# Mutating a nanobody against ribosomal protein S15a

The starting design was a 125-residue nanobody, modelled with its CDR3 loop against the C-terminal strand and a neighbouring helix of eukaryotic 40S ribosomal protein S15a.

Target: MVRMNVLADALKSINNAEKRGKRQVLIRPCSKVIVRFLTVMMKHGYIGEFEIIDDHRAGKIVVNLTGRLNKNRYIVLTTSAGIMDHEEARRKHTGGKILGFFF

Starting nanobody: QVQLVESGGGLVQAGGSLRLACIASGRISSNYFMAWFRQAPGKEREFVAAIRLRDGSTYYGESVKGRFTISRDNAKNTVYLQMNRLKPEDTAVYFCAALGAKPAGFVFIDGFDFWGQGTQVTVSS

Modelled complex:
């Protein structure tokens, strides 16, 4: 079982910003894992679009928040081809370990 | 703190059914999830199913979807796993688990910090 503290912190930041009614949240650092996870979130309406900002260090991500479009049906996997939801994994005929699920 | 006690395991023939129960003692917030995991000898622990206590929404691992049903009875602080059309591959120790912290829109599988002792399910062919 694998836990990613940086990703968990990013999700906590998003949730806290949503609870406070904010329209954006800043995530750092920028990493491939975080970007791929945010891409899944955006595709399923959990967040709006996000922008990667090069600050000549570890990078930053500005995430636009939707607030009202949470979908309670997607299991997310870690696979050799990266983070994806289980529907994409099925289409690509790839296996992986369950990372978690949106609710 | 939270204590979890599983029951209902046993020996059953392939094609049969079993119903597991997990009784929670202590305080569990309705915003939290409870889940079933299983572990066969020599294999990694596998997510089976989860349920949100507030609204009853459910999540299933691919290998059990359509055959297993997780449910809850909040008045009894109990979560159930109805296992139908059992296969020898379902043989494992089944663990009840609860989240250790309030989730933030996403439940990490490794975020389940409270665990029962497990109950053995054996499916013979």
């Amino acid at each position: 079982m694998v836990r990613m503290n940086v990703l968990a912190d990013a999700l906590k930041s998003i949730n806290n910003a949503e609870k406070r009614g904010k329209r954006q949240v800043l995530i750092r650092p920028c990493s491939k894992v975080i970007v791929r996870f945010l891409t899944v979130m955006m595709k399923h309406g959990y967040i709006g679009e996000f922008e990667i900002i090069d600050d000549h260090r570890a990078g930053k991500i500005v995430v636009n928040l939707t607030g009202r479009l949470n979908k309670n049906r997607y299991i997310v996997l870690t696979t050799s081809a990266g983070i994806m939801d289980h529907e994409e994994a099925r289409r690509k005929h790839t296996g992986g370990k369950i990372l978690g699920f949106f609710f | 703190q939270v204590q979890l006690v599983e029951s209902g395991g046993g020996l059953v023939q392939a094609g049969g059914s079993l119903r597991l129960a997990c009784i929670a003692s202590g305080r569990i917030s309705s915003n939290y999830f409870m889940a079933w995991f299983r572990q066969a000898p020599g294999k990694e622990r596998e997510f089976v199913a989860a349920i949100r206590l507030r609204d009853g929404s459910t999540y299933y691992g691919e290998s059990v979807k359509g055959r297993f049903t997780i449910s809850r009875d909040n008045a009894k602080n109990t979560v159930y796993l109805q296992m139908n059309r059992l296969k020898p591959e379902d043989t494992a120790v089944y663990f009840c688990a609860a989240l250790g912290a309030k989730p933030a829109g996403f439940v990490f599988i490794d975020g389940f910090d409270f665990w029962g002792q497990g109950t053995q399910v054996t499916v013979s062919s």

Numbering runs sequentially along each chain, without an antibody scheme. All structures and outcomes here were computed, not measured, and real binding may differ.

The binder's G105, V107 and I109 formed backbone hydrogen bonds with target F103, F101 and L99, respectively. Between them, F106 and F108 reached toward target L11. Binder F33, F47, A50 and Y59 gathered around target F101, while K102 lay near target K19. Each round mutated the parent sequence, meaning the best design so far.

## Round 1

On this prediction, R to I at position 52 with Y to R at position 59 would weaken binding. These CDR2 residues had rested on target F103 and F101, respectively. The variant had no reliable placement, leaving the cause unclear.

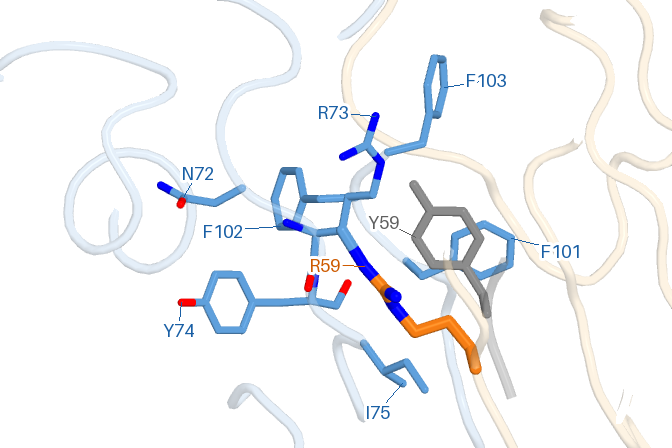
Y to R at position 59 near target R73, F101 and F103, with the old side chain gray, the new orange and target residues blue. The close-ups each come from a single predicted structure, whose polar contacts are dashed; a bond that most other predictions lack is treated as absent in the text.

## Round 2

The variant with A to I at position 50 and V to L at position 107 was predicted to bind about as strongly as its parent. I50 reached target F103 as well as F101, and L107 kept valine's contacts. Binder F33 and P103 lost packing, possibly offsetting the gains. Neither mutation was kept.

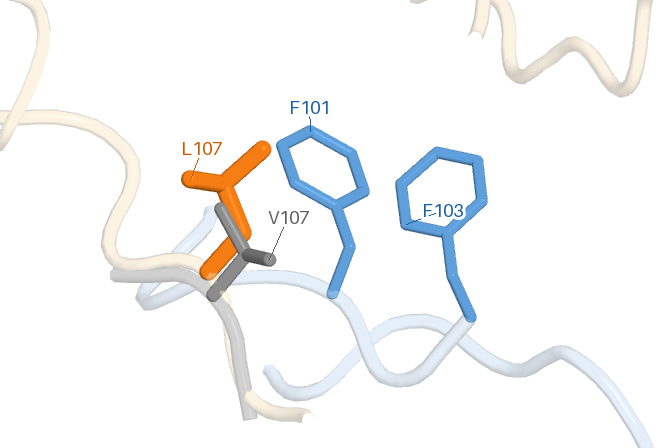
V to L at position 107, beside target F101 and F103.

## Round 3

F to I at position 108 with D to W at position 110 was evaluated, and the predicted effect was very unfavorable. F108 had covered target L7, A8, L11 and L99, and D110 had hydrogen-bonded to target R3's backbone. Without a dependable model of the complex, neither mutation could be singled out.

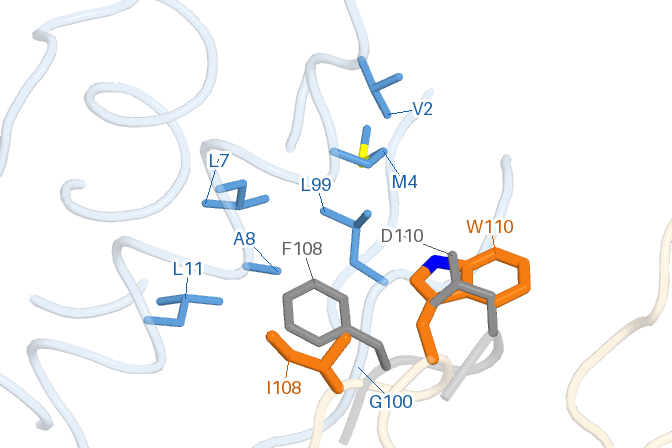
F to I at position 108 and D to W at position 110, near target L7, L11 and L99.

## Round 4

The computed outcome for F to V at position 106 with G to R at position 111 was a large loss. F106 had occupied a hydrophobic pocket including target L11, F37, V76 and F102, whereas G111 only grazed target R3. No convincing complex emerged; valine may have underfilled the pocket.

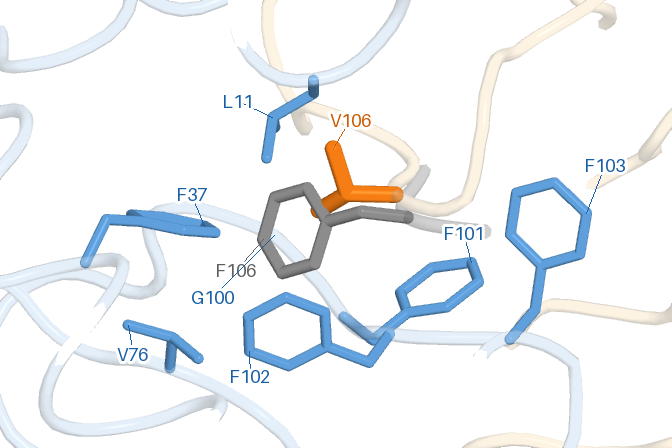
F to V at position 106, among target L11, F37 and V76.

## Round 5

Y to V at position 59 with F to I at position 106 badly hurt predicted binding. Both replaced rings touching target F101 with smaller, branched side chains. The placement was uncertain, so lost packing was only a plausible explanation.

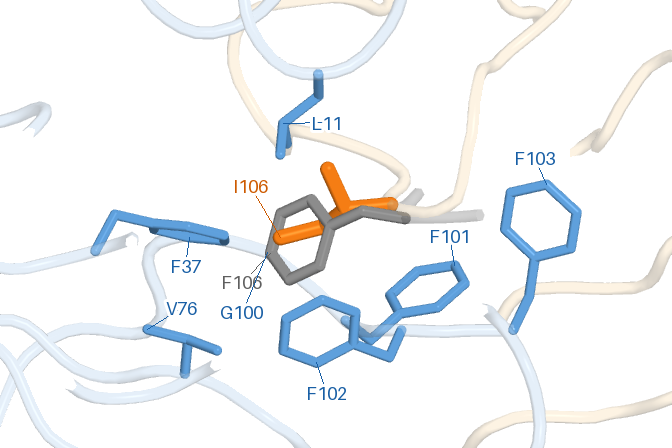
F to I at position 106, among target L11, F37 and F102.

## Round 6

On this prediction, F to G at position 108 with F to L at position 112 would make binding much weaker. Binder F112 had no stable target contact, but glycine removed the side chain covering target L7 and L11 and probably loosened the loop. No trustworthy pose resulted.

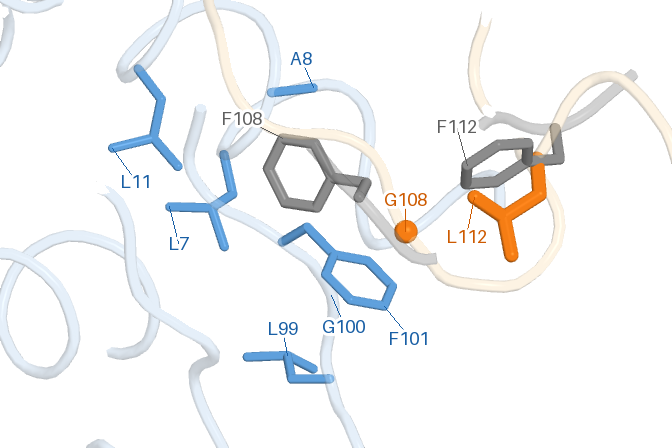
F to G at position 108 and F to L at position 112, with target L7, L11 and L99.

## Round 7

The variant with only F to M at position 108 was expected to bind less strongly. Methionine kept target L7 and L99 but lost A8 and L11, while binder D110 let go of target R3. In this loop, the flexible chain apparently covered the helix less well than the ring.

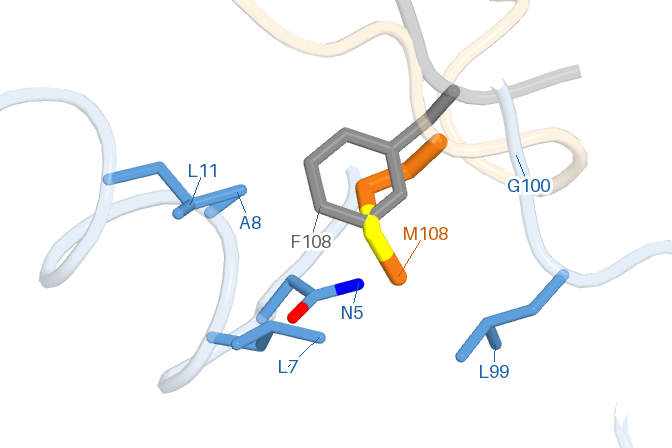
F to M at position 108, near target L7, A8, L11 and L99.

## Round 8

Y to I at position 59 with P to L at position 103 received a favorable prediction. I59 added target R73, Y74 and F103 to its F101 contact, and binder T58 gained a backbone hydrogen bond to R73. Where proline had touched target F103, leucine lay along the helix at A8, L11, K12 and N15. Either broader contact could have helped, and both mutations entered the parent sequence.

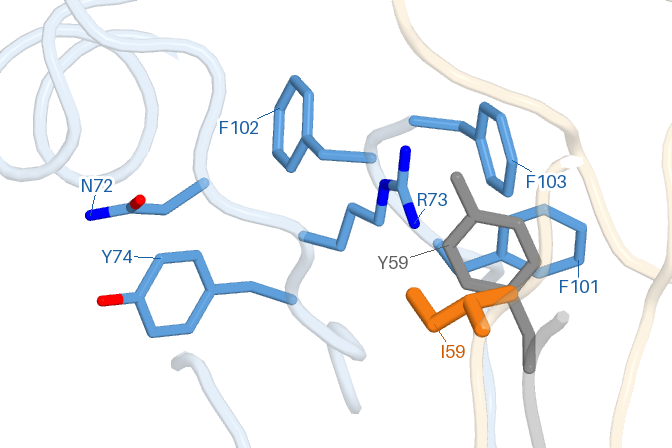
Y to I at position 59, beside target R73, Y74 and F101.

## Round 9

The modelled outcome for T to I at position 58 with F to Y at position 106 was a large loss, with no reliable pose. T58 had bonded to target R73 through the backbone, which isoleucine could also do. Tyrosine's hydroxyl may have been poorly suited to the nonpolar pocket.

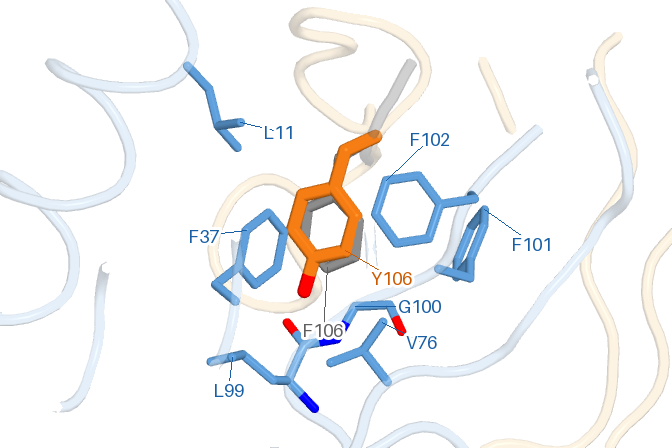
F to Y at position 106, among target L11, F37 and V76.

## Round 10

G to I at position 105 with V to G at position 107 hurt predicted binding. The binder shifted, losing backbone hydrogen bonds to target F103 and F101. I105 touched target L11 and M41 instead, and G107 only brushed the strand. The new packing apparently could not replace the strand pairing.

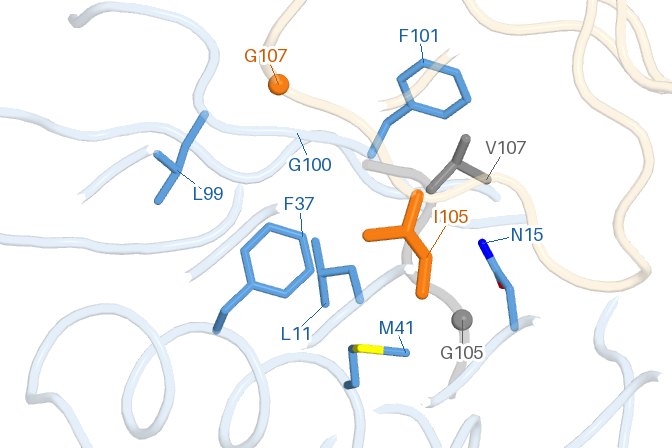
G to I at position 105 and V to G at position 107 near target L11, M41 and F101, with the old binder overlaid on the new pose.

## Round 11

On this prediction, L to F at position 103 with V to S at position 107 would greatly weaken binding. The pair put a rigid ring where leucine had met the target helix, and a polar group where valine had met target F101. The placement was too uncertain to tell which mattered.

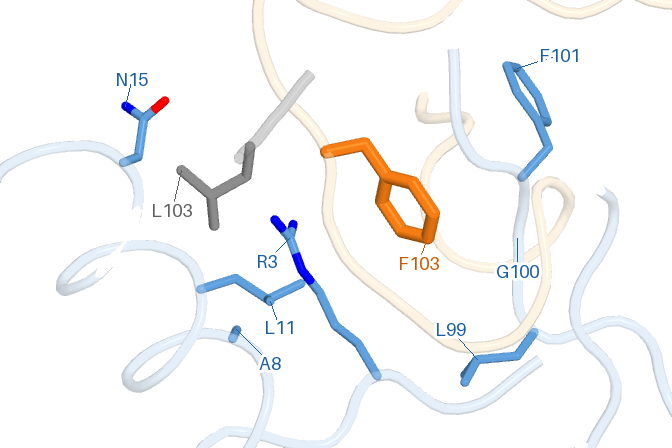
L to F at position 103 near target A8, L11 and N15, with the variant overlaid on the parent's pose.

## Round 12

The variant with I to F at position 59 and F to I at position 106 was predicted to bind far less strongly. I59 had contacted target R73 and F101, and F106 the pocket. As in round 5, isoleucine at 106 came without a credible pose, suggesting a poor pocket fit.

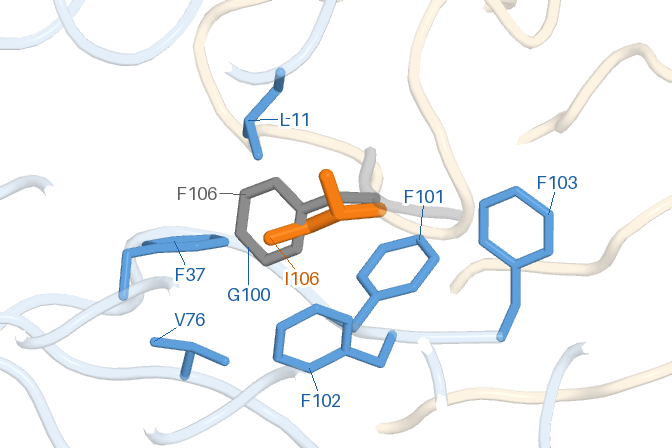
F to I at position 106, among target L11, V76 and F102.

## Round 13

A to L at position 104 with F to Y at position 108 received an unfavorable prediction. L104 reached target M41 but lost L11 and the backbone hydrogen bond to N15. Y108 gained target M4 but left R3, L11 and L99. Both larger side chains seemed to fit less snugly.

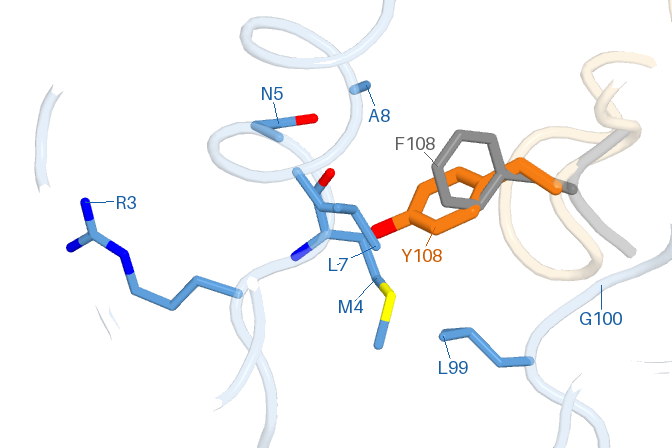
F to Y at position 108, near target M4, L7 and A8.

## Round 14

The predicted outcome for F to I at position 33 with F to N at position 106 was a large loss. In CDR1, I33 kept target F103 but lost F101. N106 withdrew from most of the pocket and hydrogen-bonded to target N15 and R68. These polar contacts apparently did not make up for the lost ring packing.

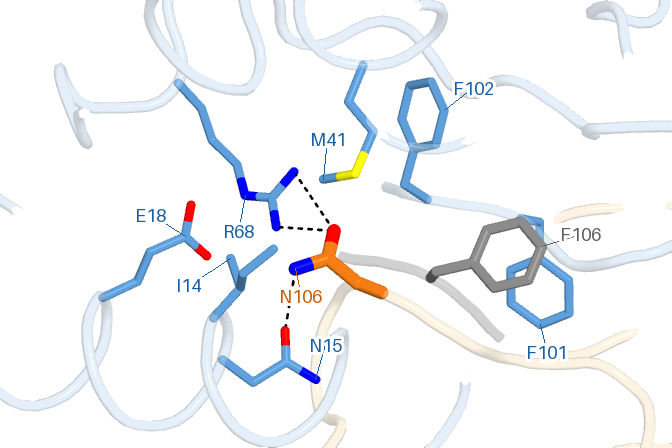
F to N at position 106, near target N15, M41 and R68.

## Round 15

F to Y at position 106 with F to H at position 108 sharply hurt computed binding. Both phenylalanines had touched target L11 and L99. No dependable pose emerged, but more polar rings probably suited these leucines poorly.

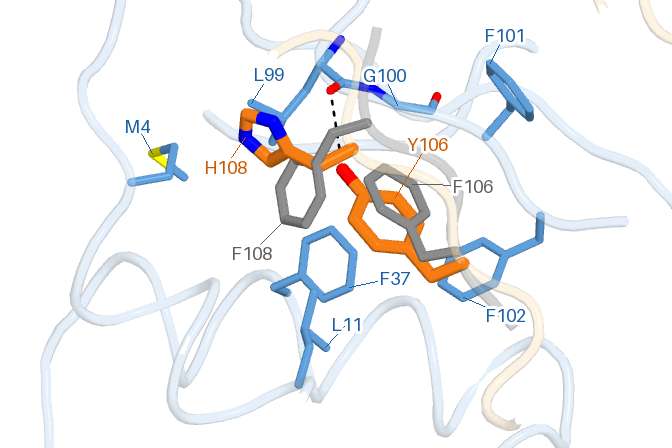
F to Y at position 106 and F to H at position 108, near target L11, F37 and L99.

## Round 16

On this prediction, F to W at position 106 with F to Y at position 108 would make binding much weaker. W106 retained the pocket contacts, whereas Y108 left the target helix and touched only L99. That retreat might have contributed, as might crowding by tryptophan.

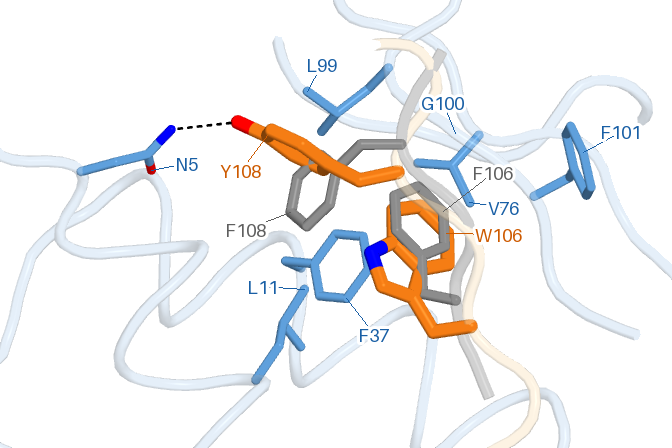
F to W at position 106 and F to Y at position 108, near target L11, F37 and L99.

## Round 17

The variant with F to M at position 108 and I to V at position 109 was predicted to bind more strongly. M108 kept only target A8 and L11. V109 lost target G100 and F101 but retained I98, L99 and the backbone hydrogen bond to L99. These reduced contacts did not explain the gain. Since methionine alone had done worse in round 7, its effect may have depended on V109 or the newer parent. Both mutations were carried forward.

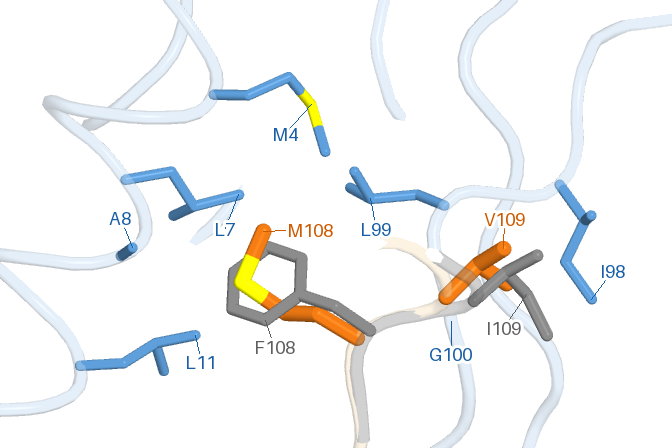
F to M at position 108 and I to V at position 109, near target A8, L11, I98 and L99.

## Round 18

I to W at position 59 with G to S at position 100 received a favorable prediction. W59 preserved packing against target R73, F101 and F103 and added hydrogen bonds to the backbone of R73 and F102. Tryptophan offers both a broad ring and an NH donor, which plausibly suited this site. Binder position 100 had no lasting target contact before or after, though an indirect effect remained possible. Both mutations were kept.

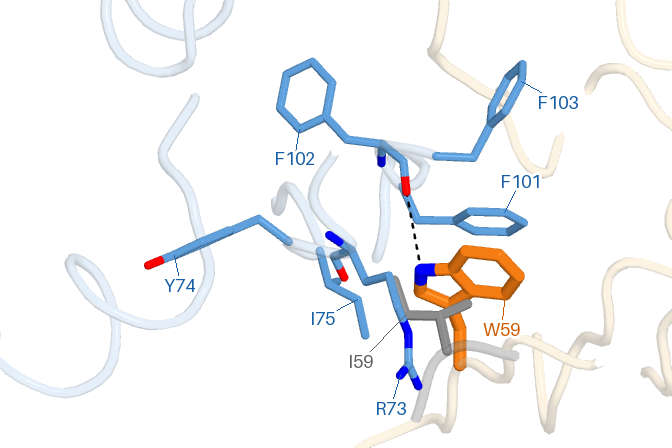
I to W at position 59, beside target R73, F101 and F102.

## Round 19

The predicted outcome for K to G at position 102 was a large gain. Lysine had made a backbone hydrogen bond to target N15, whereas glycine only skimmed target N15 and F103, so direct contacts did not explain it. Glycine may have eased the loop's turn or removed repulsion from target K19, seen near lysine in the starting model. The mutation was kept.

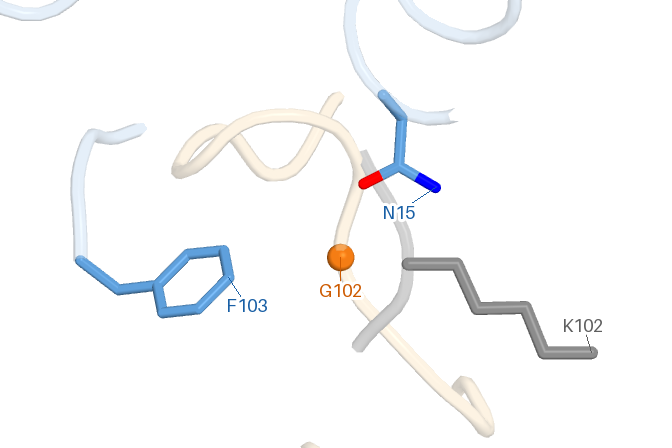
K to G at position 102, near target N15 and F103.

## The final design

Round 19 gave the best design, carrying W59, S100, G102, L103, M108 and V109. It was predicted to bind far better than the start, with a confidently modelled interface.

Final nanobody: QVQLVESGGGLVQAGGSLRLACIASGRISSNYFMAWFRQAPGKEREFVAAIRLRDGSTWYGESVKGRFTISRDNAKNTVYLQMNRLKPEDTAVYFCAALSAGLAGFVMVDGFDFWGQGTQVTVSS

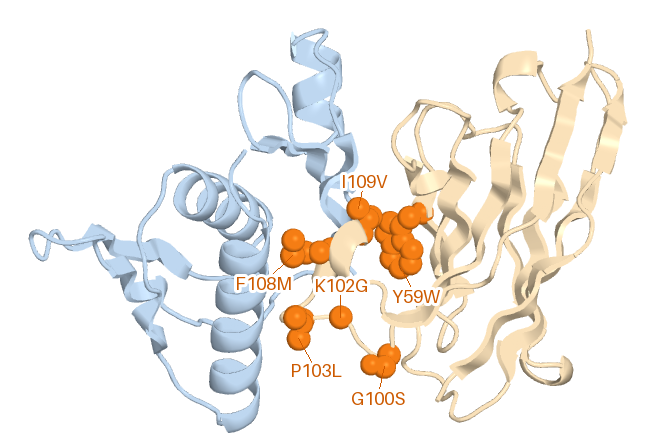
The final complex, with the target pale blue, the binder pale orange and side chains differing from the start as orange spheres.

## What the target favors

The predictions favored a CDR3 paired with target L99, F101 and F103 through the backbones of binder V109, V107 and G105. They also favored phenylalanine at binder position 106, in the pocket of target L11, F37, V76 and F102. Every smaller, larger or more polar replacement fared far worse, although each came with a second mutation.

Against the target helix, the preferred binder had leucine at 103, a small alanine at 104 and a nonpolar side chain at 108, either phenylalanine or methionine in the later loop with V109. Glycine at 102 gave the clearest single gain. Outside CDR3, the preferred arrangement surrounded target F101 with binder F33, F47 and W59, the last also hydrogen-bonding to the target backbone.

The predictions argued against polar side chains at binder positions 106 and 108, lysine at 102, and combinations that added bulk at 105 or took the hydrophobic side chain from 107.